# Mutating a minibinder against the TRM112-like protein

The target is the multifunctional methyltransferase subunit TRM112-like protein from Pelagomonadales.

Target sequence: MRLLTLNTLKCTRKDVTDGRLRLVATKVEVRQNSEFDAEFLEHVLPTLEWPSLVASASTVGVTLPPALDDALRGDEAFLRALQHVLFDVHVIEGQLVCEESGQTFPIEEGRPNMMLDEGLL

Starting binder: GILKIAYIVLLKVLPGAEDRAESYLDNVDVSIEDLKEIFRTVAKFIDEEEKKSARKIFKRVIERKRNQ

Structure prediction before any mutation:
């Protein structure tokens, strides 16, 4: 699954207030086939969970700024790194960890399982 | 706009989740020309296997709009 989509996911427990997830990737594939589009990235930028994305990018060897500022909107090197992290990086194996509850959600064959064990019964 | 719709489609283009993207596209109030532009935008960010699947989805949605 692309980091873009993983960044949108939240903990499914009803007893959490924030639902922020941390990525633990054990297998990653990089598929360099996206066409650069700065205008589209400007549309995507305000929707991102930024601290989580910075942490996830670091695990795949990409350094993103810890805070966003307006000067970055014109920084082509930043925008290309952002697009690469969002669209080219696929997590195949790993897990998402709820920061608040410690609940884990496995990623297997590129798919996160957001189901709760109690929900299986 | 077209960019918002393309973004939502990209979020829904998962292995085994193509039906969600198709259902969403059937329910958006956009022209056939807008659907073609949305596909061109989505295609920039996906691999060739995903493009083949997405092209089939958009083709079905466009054909359904033409038959209305």
């Amino acid at each position: 699954m692309r980091l873009l989509t993983l960044n949108t996911l939240k903990c499914t427990r009803k007893d959490v207030t924030d639902g922020r997830l941390r990525l633990v990737a054990t297998k990653v594939e990089v598929r360099q086939n996206s066409e650069f589009d700065a205008e589209f990235l400007e549309h995507v930028l305000p929707t991102l969970e930024w601290p989580s994305l910075v942490a996830s990018a670091s695990t795949v060897g990409v350094t993103l700024p810890p805070a966003l500022d307006d000067a970055l909107r014109g920084d082509e090197a930043f925008l290309r790194a952002l697009q690469h992290v969002l669209f080219d990086v696929h997590v195949i194996e790993g897990q998402l960890v709820c920061e608040e509850s410690g609940q884990t959600f496995p990623i297997e064959e590129g798919r996160p399982n957001m189901m709760l064990d109690e929900g299986l019964l | 706009g077209i960019l918002k719709i393309a973004y939502i489609v990209l979020l829904k283009v998962l292995p085994g989740a193509e039906d969600r993207a198709e259902s969403y596209l059937d329910n958006v109030d956009v022209s056939i020309e807008d659907l073609k532009e949305i596909f061109r935008t989505v295609a920039k960010f996906i691999d060739e296997e995903e493009k083949k699947s997405a092209r089939k989805i958009f083709k079905r949605v466009i054909e359904r709009k033409r038959n209305q």

All structures and binding changes here are computed predictions, not experimental observations.

## Leu14Glu

Q: What does Leu14Glu do in the loop after the binder's first helix?

A: The variant is predicted to bind more tightly and becomes the running best. Leucine only grazes target Thr5, whereas glutamate hydrogen-bonds to Thr5 and the backbone of target Arg2. These polar partners probably suit a carboxylate well enough to offset losses elsewhere, including binder Tyr7's hydrogen bond to target Thr47.

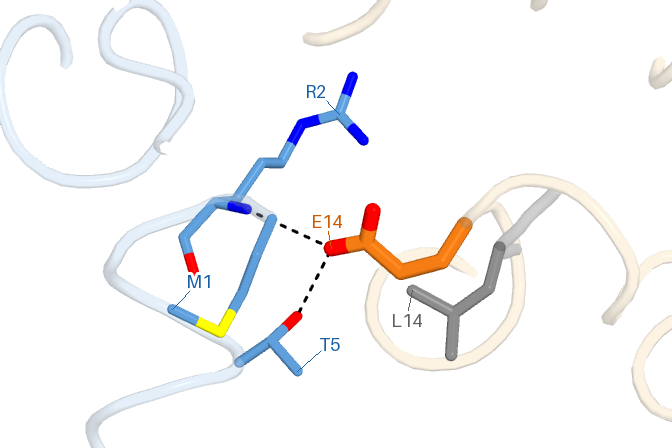
Leu14Glu near target Met1, Arg2 and Thr5, with the old side chain gray, the new one orange and target residues blue. These views use one predicted model apiece and draw its polar contacts as dashes; the text follows the consensus of the predictions, so the two can differ.

## Phe45Glu

Q: How does Phe45Glu fare in the binder's third helix?

A: Predicted affinity decreases sharply, and the mutation is dropped. Phenylalanine rests against target Asp37, Phe40, Gln83 and Phe87; with glutamate, no reliable complex emerges. Losing the ring probably removes essential packing, and the charge may also repel Asp37.

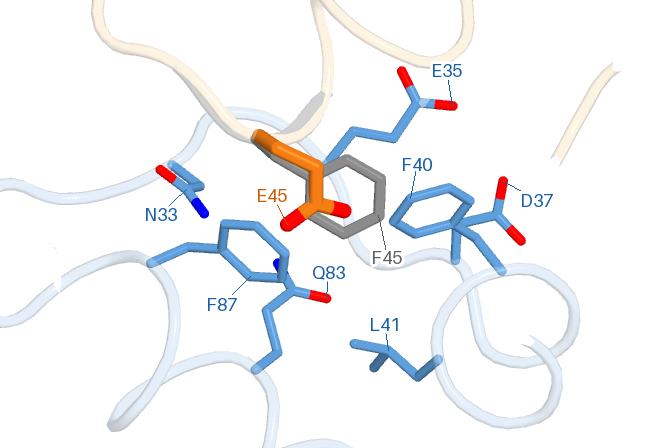
Phe45Glu overlaid on the earlier pose, near target Asp37, Phe40, Gln83 and Phe87.

## Ala6Gly

Q: What follows from Ala6Gly in the binder's first helix?

A: The variant is predicted to bind more weakly, so alanine stays. Both residues merely brush target Phe40, and binder Tyr7 even regains its bond to target Thr47. The contacts do not explain the decline, but glycine's flexibility may destabilize the helix.

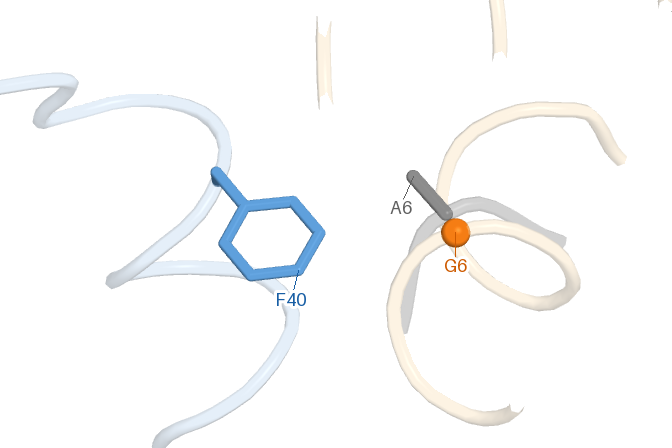
Ala6Gly beside target Phe40.

## Leu10Lys

Q: What happens with Leu10Lys, one turn further along?

A: Predicted affinity decreases steeply, and leucine is retained. It lies against target Phe40 and Phe87, while the lysine variant cannot be placed with confidence. Burying a charge between these rings is probably costly.

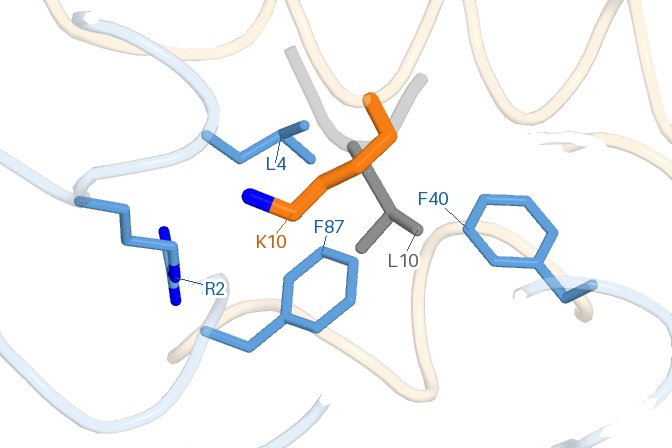
Leu10Lys near target Arg2, Leu4, Phe40 and Phe87.

## Asp47Glu + Glu50Lys + Lys51Arg

Q: What do Asp47Glu + Glu50Lys + Lys51Arg do in the binder's fourth helix and the loop before it?

A: Together they are predicted to bind much more weakly and are discarded. Binder Asp47 and Glu50 lose their salt bridges to target Arg31 and Arg2, respectively. The new Lys50 puts a positive charge near Arg31, and Arg51 finds no lasting partner. Poorer charge pairing is a likely cause, though no single mutation can be blamed.

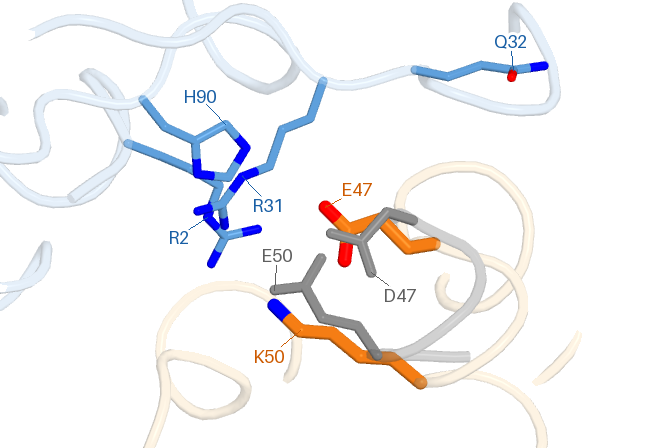
Asp47Glu + Glu50Lys near target Arg2, Arg31 and His90.

## Tyr7Lys

Q: How does Tyr7Lys fare in the binder's first helix?

A: Predicted affinity increases, making this the running best. Tyrosine packs against target Leu4, Phe40 and Val44. Lysine keeps the last two and hydrogen-bonds to target Thr47, while binder Lys4 gains a backbone hydrogen bond with target His43. A flexible carbon chain with a polar tip may suit this partly hydrophobic site.

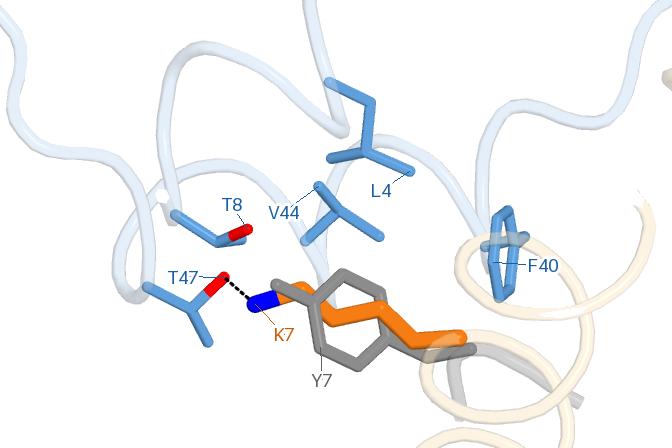
Tyr7Lys among target Leu4, Phe40, Val44 and Thr47.

## Lys4Glu

Q: What does Lys4Glu do near the start of that helix?

A: Predicted affinity is essentially unchanged, and the running best stands. Glutamate keeps the backbone hydrogen bond with target His43 and adds a second bond to it. An extra hydrogen bond may yield little when water competes for the same groups.

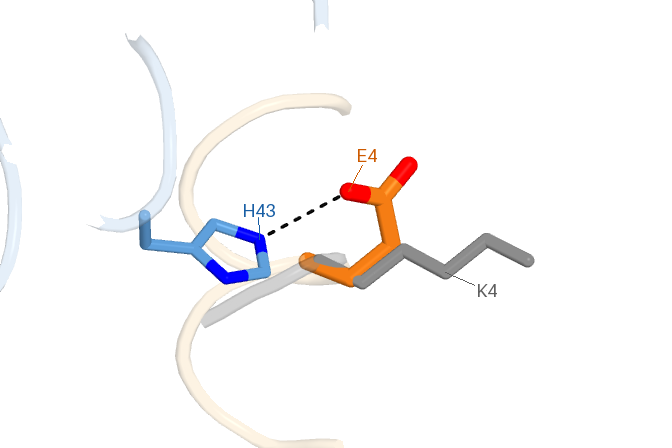
Lys4Glu beside target His43.

## Leu11Ile

Q: What comes of Leu11Ile in the binder's first helix?

A: The variant is predicted to bind about as well and is not adopted. Both isomers contact target Leu4 and Thr8, and isoleucine also reaches Thr5. This patch appears to accept either hydrophobic shape.

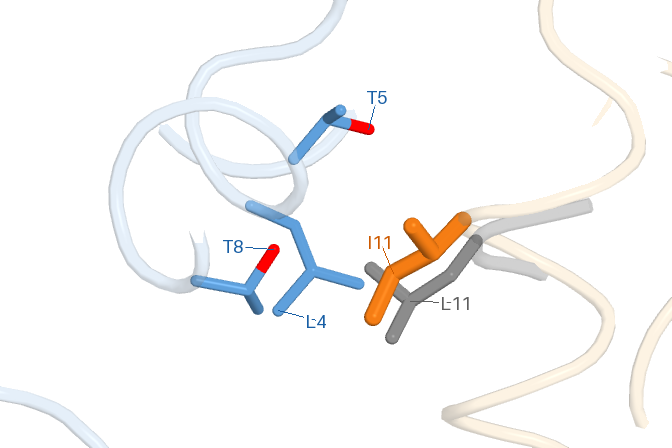
Leu11Ile near target Leu4, Thr5 and Thr8.

## Lys7Glu

Q: What happens when Lys7Glu reverses the charge at binder position 7?

A: Predicted affinity holds steady, so lysine stays. Glutamate preserves the packing against target Phe40 and Val44 and the hydrogen bond to Thr47, adding another to His43. Reach and a polar tip seem to matter more here than the sign of the charge.

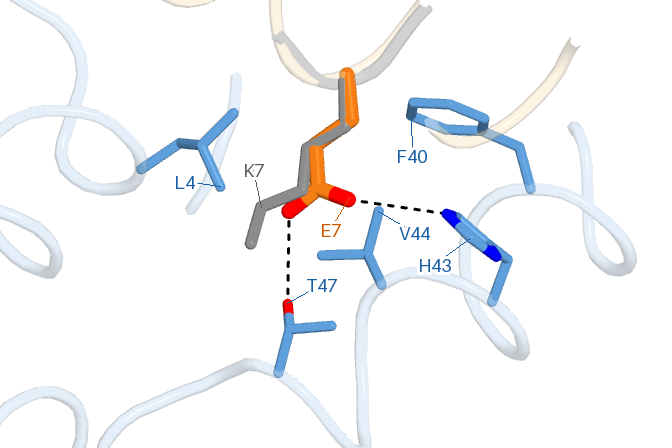
Lys7Glu near target Phe40, His43, Val44 and Thr47.

## Phe45Ala + Glu50Arg + Lys51Pro

Q: How do Phe45Ala + Glu50Arg + Lys51Pro fare in the binder's third and fourth helices?

A: The variant is predicted to bind far more weakly and is set aside. No dependable pose is found. Alanine lacks the ring that meets target Phe40 and Phe87, arginine cannot replace glutamate's salt bridge to target Arg2, and proline may disturb the helix. Any of these could contribute.

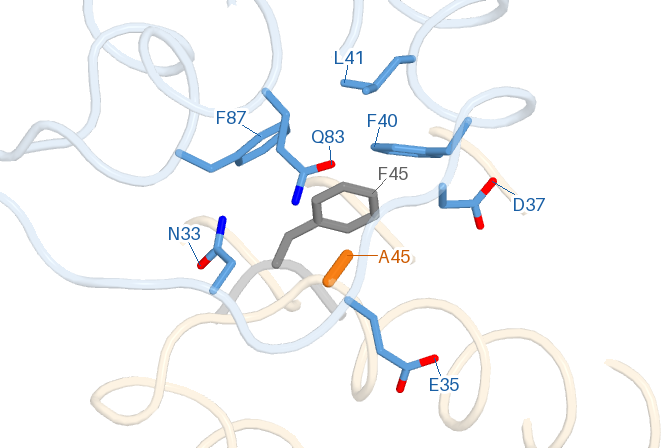
Phe45Ala overlaid on the earlier pose, near target Asp37, Phe40, Gln83 and Phe87.

## Leu10Glu + Glu14Leu + Phe45Gly

Q: What results from Leu10Glu + Glu14Leu + Phe45Gly, spanning the binder's first helix, the next loop and the third helix?

A: Predicted affinity decreases greatly, and none is kept. The binding pose becomes uncertain. Both side chains that bridge target Phe40 and Phe87 are replaced, and Leu14 cannot make glutamate's salt bridge to target Arg2 or hydrogen bond to Thr5. The effects cannot be separated.

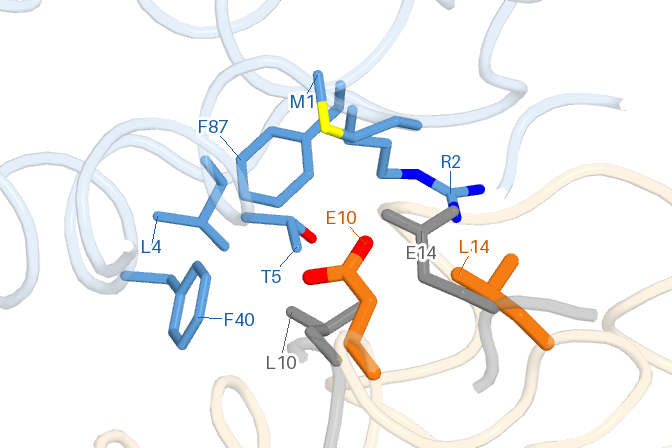
Leu10Glu + Glu14Leu overlaid on the earlier pose, near target Arg2, Thr5, Phe40 and Phe87.

## Leu10Phe

Q: What does Leu10Phe do in the binder's first helix?

A: The variant is predicted to bind much more weakly, so leucine remains. The ring touches target Arg2, Leu4 and Phe87 but gives up Phe40. Binder Leu3 also loses Phe40, and binder Glu14 loses its hydrogen bond to the Arg2 backbone. Though hydrophobic, phenylalanine is probably too bulky and shifts its neighbors.

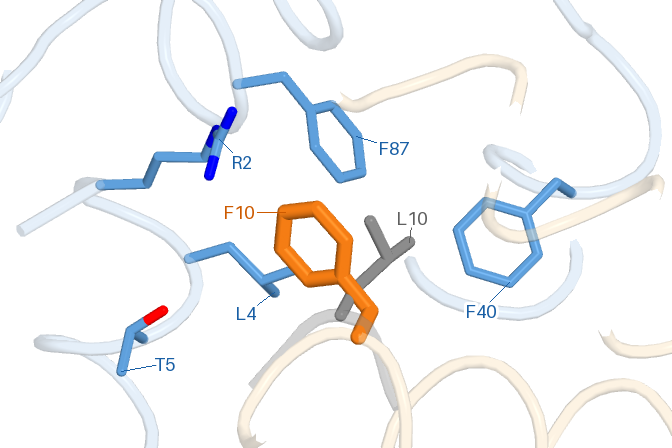
Leu10Phe near target Arg2, Leu4, Phe40 and Phe87.

## Lys4Glu + Lys12Leu + Val13Met

Q: How do Lys4Glu + Lys12Leu + Val13Met fare along the binder's first helix?

A: The combination is predicted to bind more tightly and becomes the running best. Glu4 again adds a bond to target His43, position 12 stays off the target, and position 13 still only skims target Arg2. Elsewhere, binder Leu11 reaches target Thr5, and binder Ile46 gains a backbone hydrogen bond with target Asn33.

Lys4Glu alone made no predicted difference, so the gain presumably involves the other mutations. The contacts leave the cause unclear, though methionine does favor helices more than valine does.

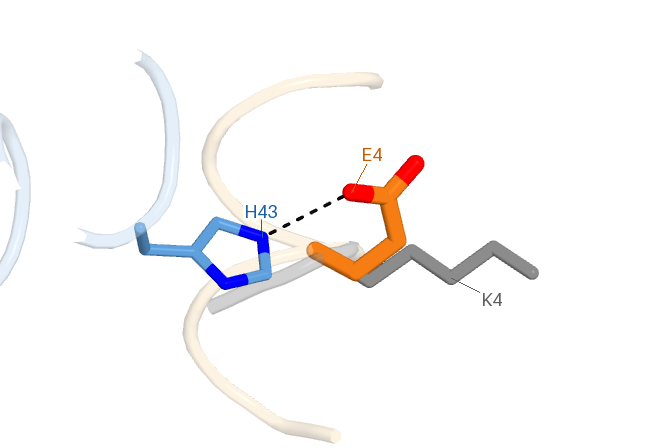
Lys4Glu beside target His43.

## Gly1Ser + Arg20Ile + Thr41Ile

Q: What do Gly1Ser + Arg20Ile + Thr41Ile do at the binder's N-terminus and in its second and third helices?

A: Predicted affinity barely moves, and the running best is unchanged. Ser1 grazes target His43, position 20 has no steady partner, and Ile41 lies against target Phe40 as threonine does. Binder Lys44 loses its backbone hydrogen bond to target Glu35, which might cancel any benefit of the added hydrophobicity.

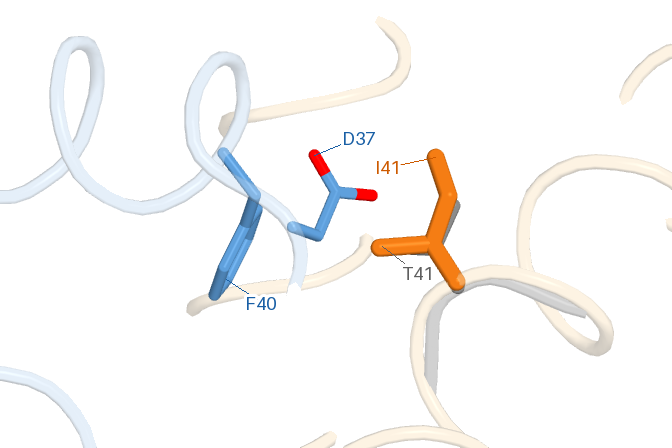
Thr41Ile near target Asp37 and Phe40.

## Asp34Glu

Q: What follows from Asp34Glu in the binder's third helix?

A: Binding is predicted to stay much the same, and aspartate is kept. Neither acid holds a contact with the target. Binder Ile46's bond to target Asn33 disappears, suggesting that it contributes little.

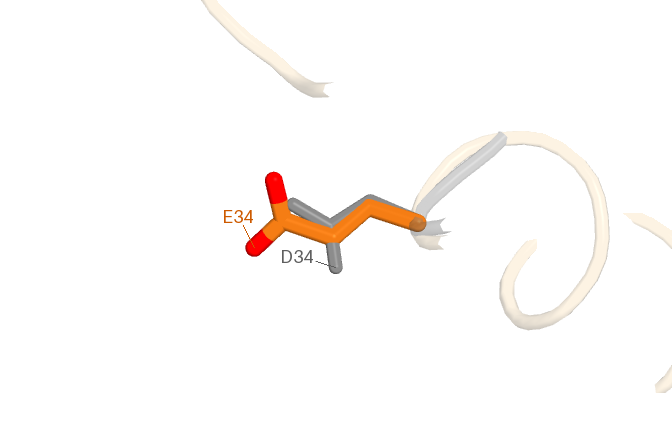
Asp34Glu, with no target residue close enough to draw.

## Lys7Leu + Leu10Thr + Ile46Val

Q: How do Lys7Leu + Leu10Thr + Ile46Val fare in the binder's first helix and the loop after its third?

A: Predicted affinity decreases heavily, and the set is rejected. Leu7 still packs against target Phe40 and Val44 but cannot hydrogen-bond to Thr47. The smaller Thr10 keeps target Phe87 but loses Phe40, and Val46 lacks the bond to target Asn33. Position 10 is a plausible cause given its earlier sensitivity, but it is not isolated here.

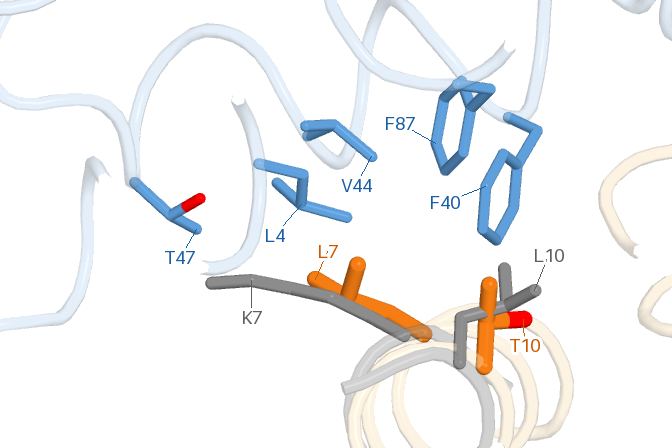
Lys7Leu + Leu10Thr near target Phe40, Val44, Thr47 and Phe87.

## Asp19Lys

Q: What does Asp19Lys do in the binder's second helix?

A: The variant is predicted to bind about equally well and is not carried forward. Neither residue engages the target, which probably explains the tolerance. The backbone bond with target Asn33 simply moves from binder Ile46 to Phe45.

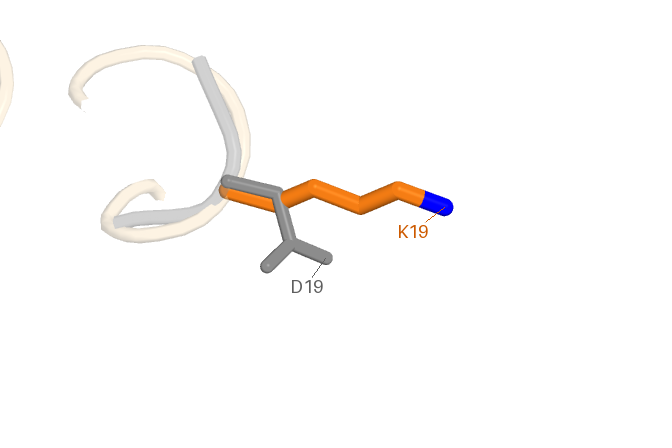
Asp19Lys, with no target residue close enough to draw.

## The final design

The best design carries Lys4Glu + Tyr7Lys + Lys12Leu + Val13Met + Leu14Glu. It is predicted to bind far more tightly than the starting binder, with a confidently modelled interface.

Final binder: GILEIAKIVLLLMEPGAEDRAESYLDNVDVSIEDLKEIFRTVAKFIDEEEKKSARKIFKRVIERKRNQ

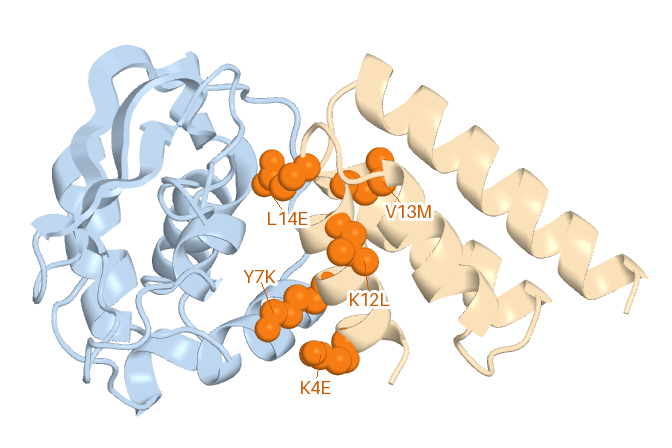
The final complex, with the target pale blue, the binder pale orange and side chains that differ from the start as orange spheres.

## What this target wants

The predictions favor a closely fitted hydrophobic center on target Phe40 and Phe87, supplied by binder Leu10 and Phe45 and flanked by Leu3 and Thr41. Binder position 11 takes leucine or isoleucine, and position 7 suits a flexible, polar-tipped side chain of either charge.

At the edges, they favor binder Glu14 beside target Arg2 and Thr5. They also support keeping the salt bridges from binder Asp47 and Glu50 to target Arg31 and Arg2, although these positions were only changed in combinations. Binder Lys44 pairs with target Asp37 but is untested.

The predictions argue against charge or extra bulk at binder position 10, losing the ring at 45, glycine at 6 and, less certainly, positive charge at 50.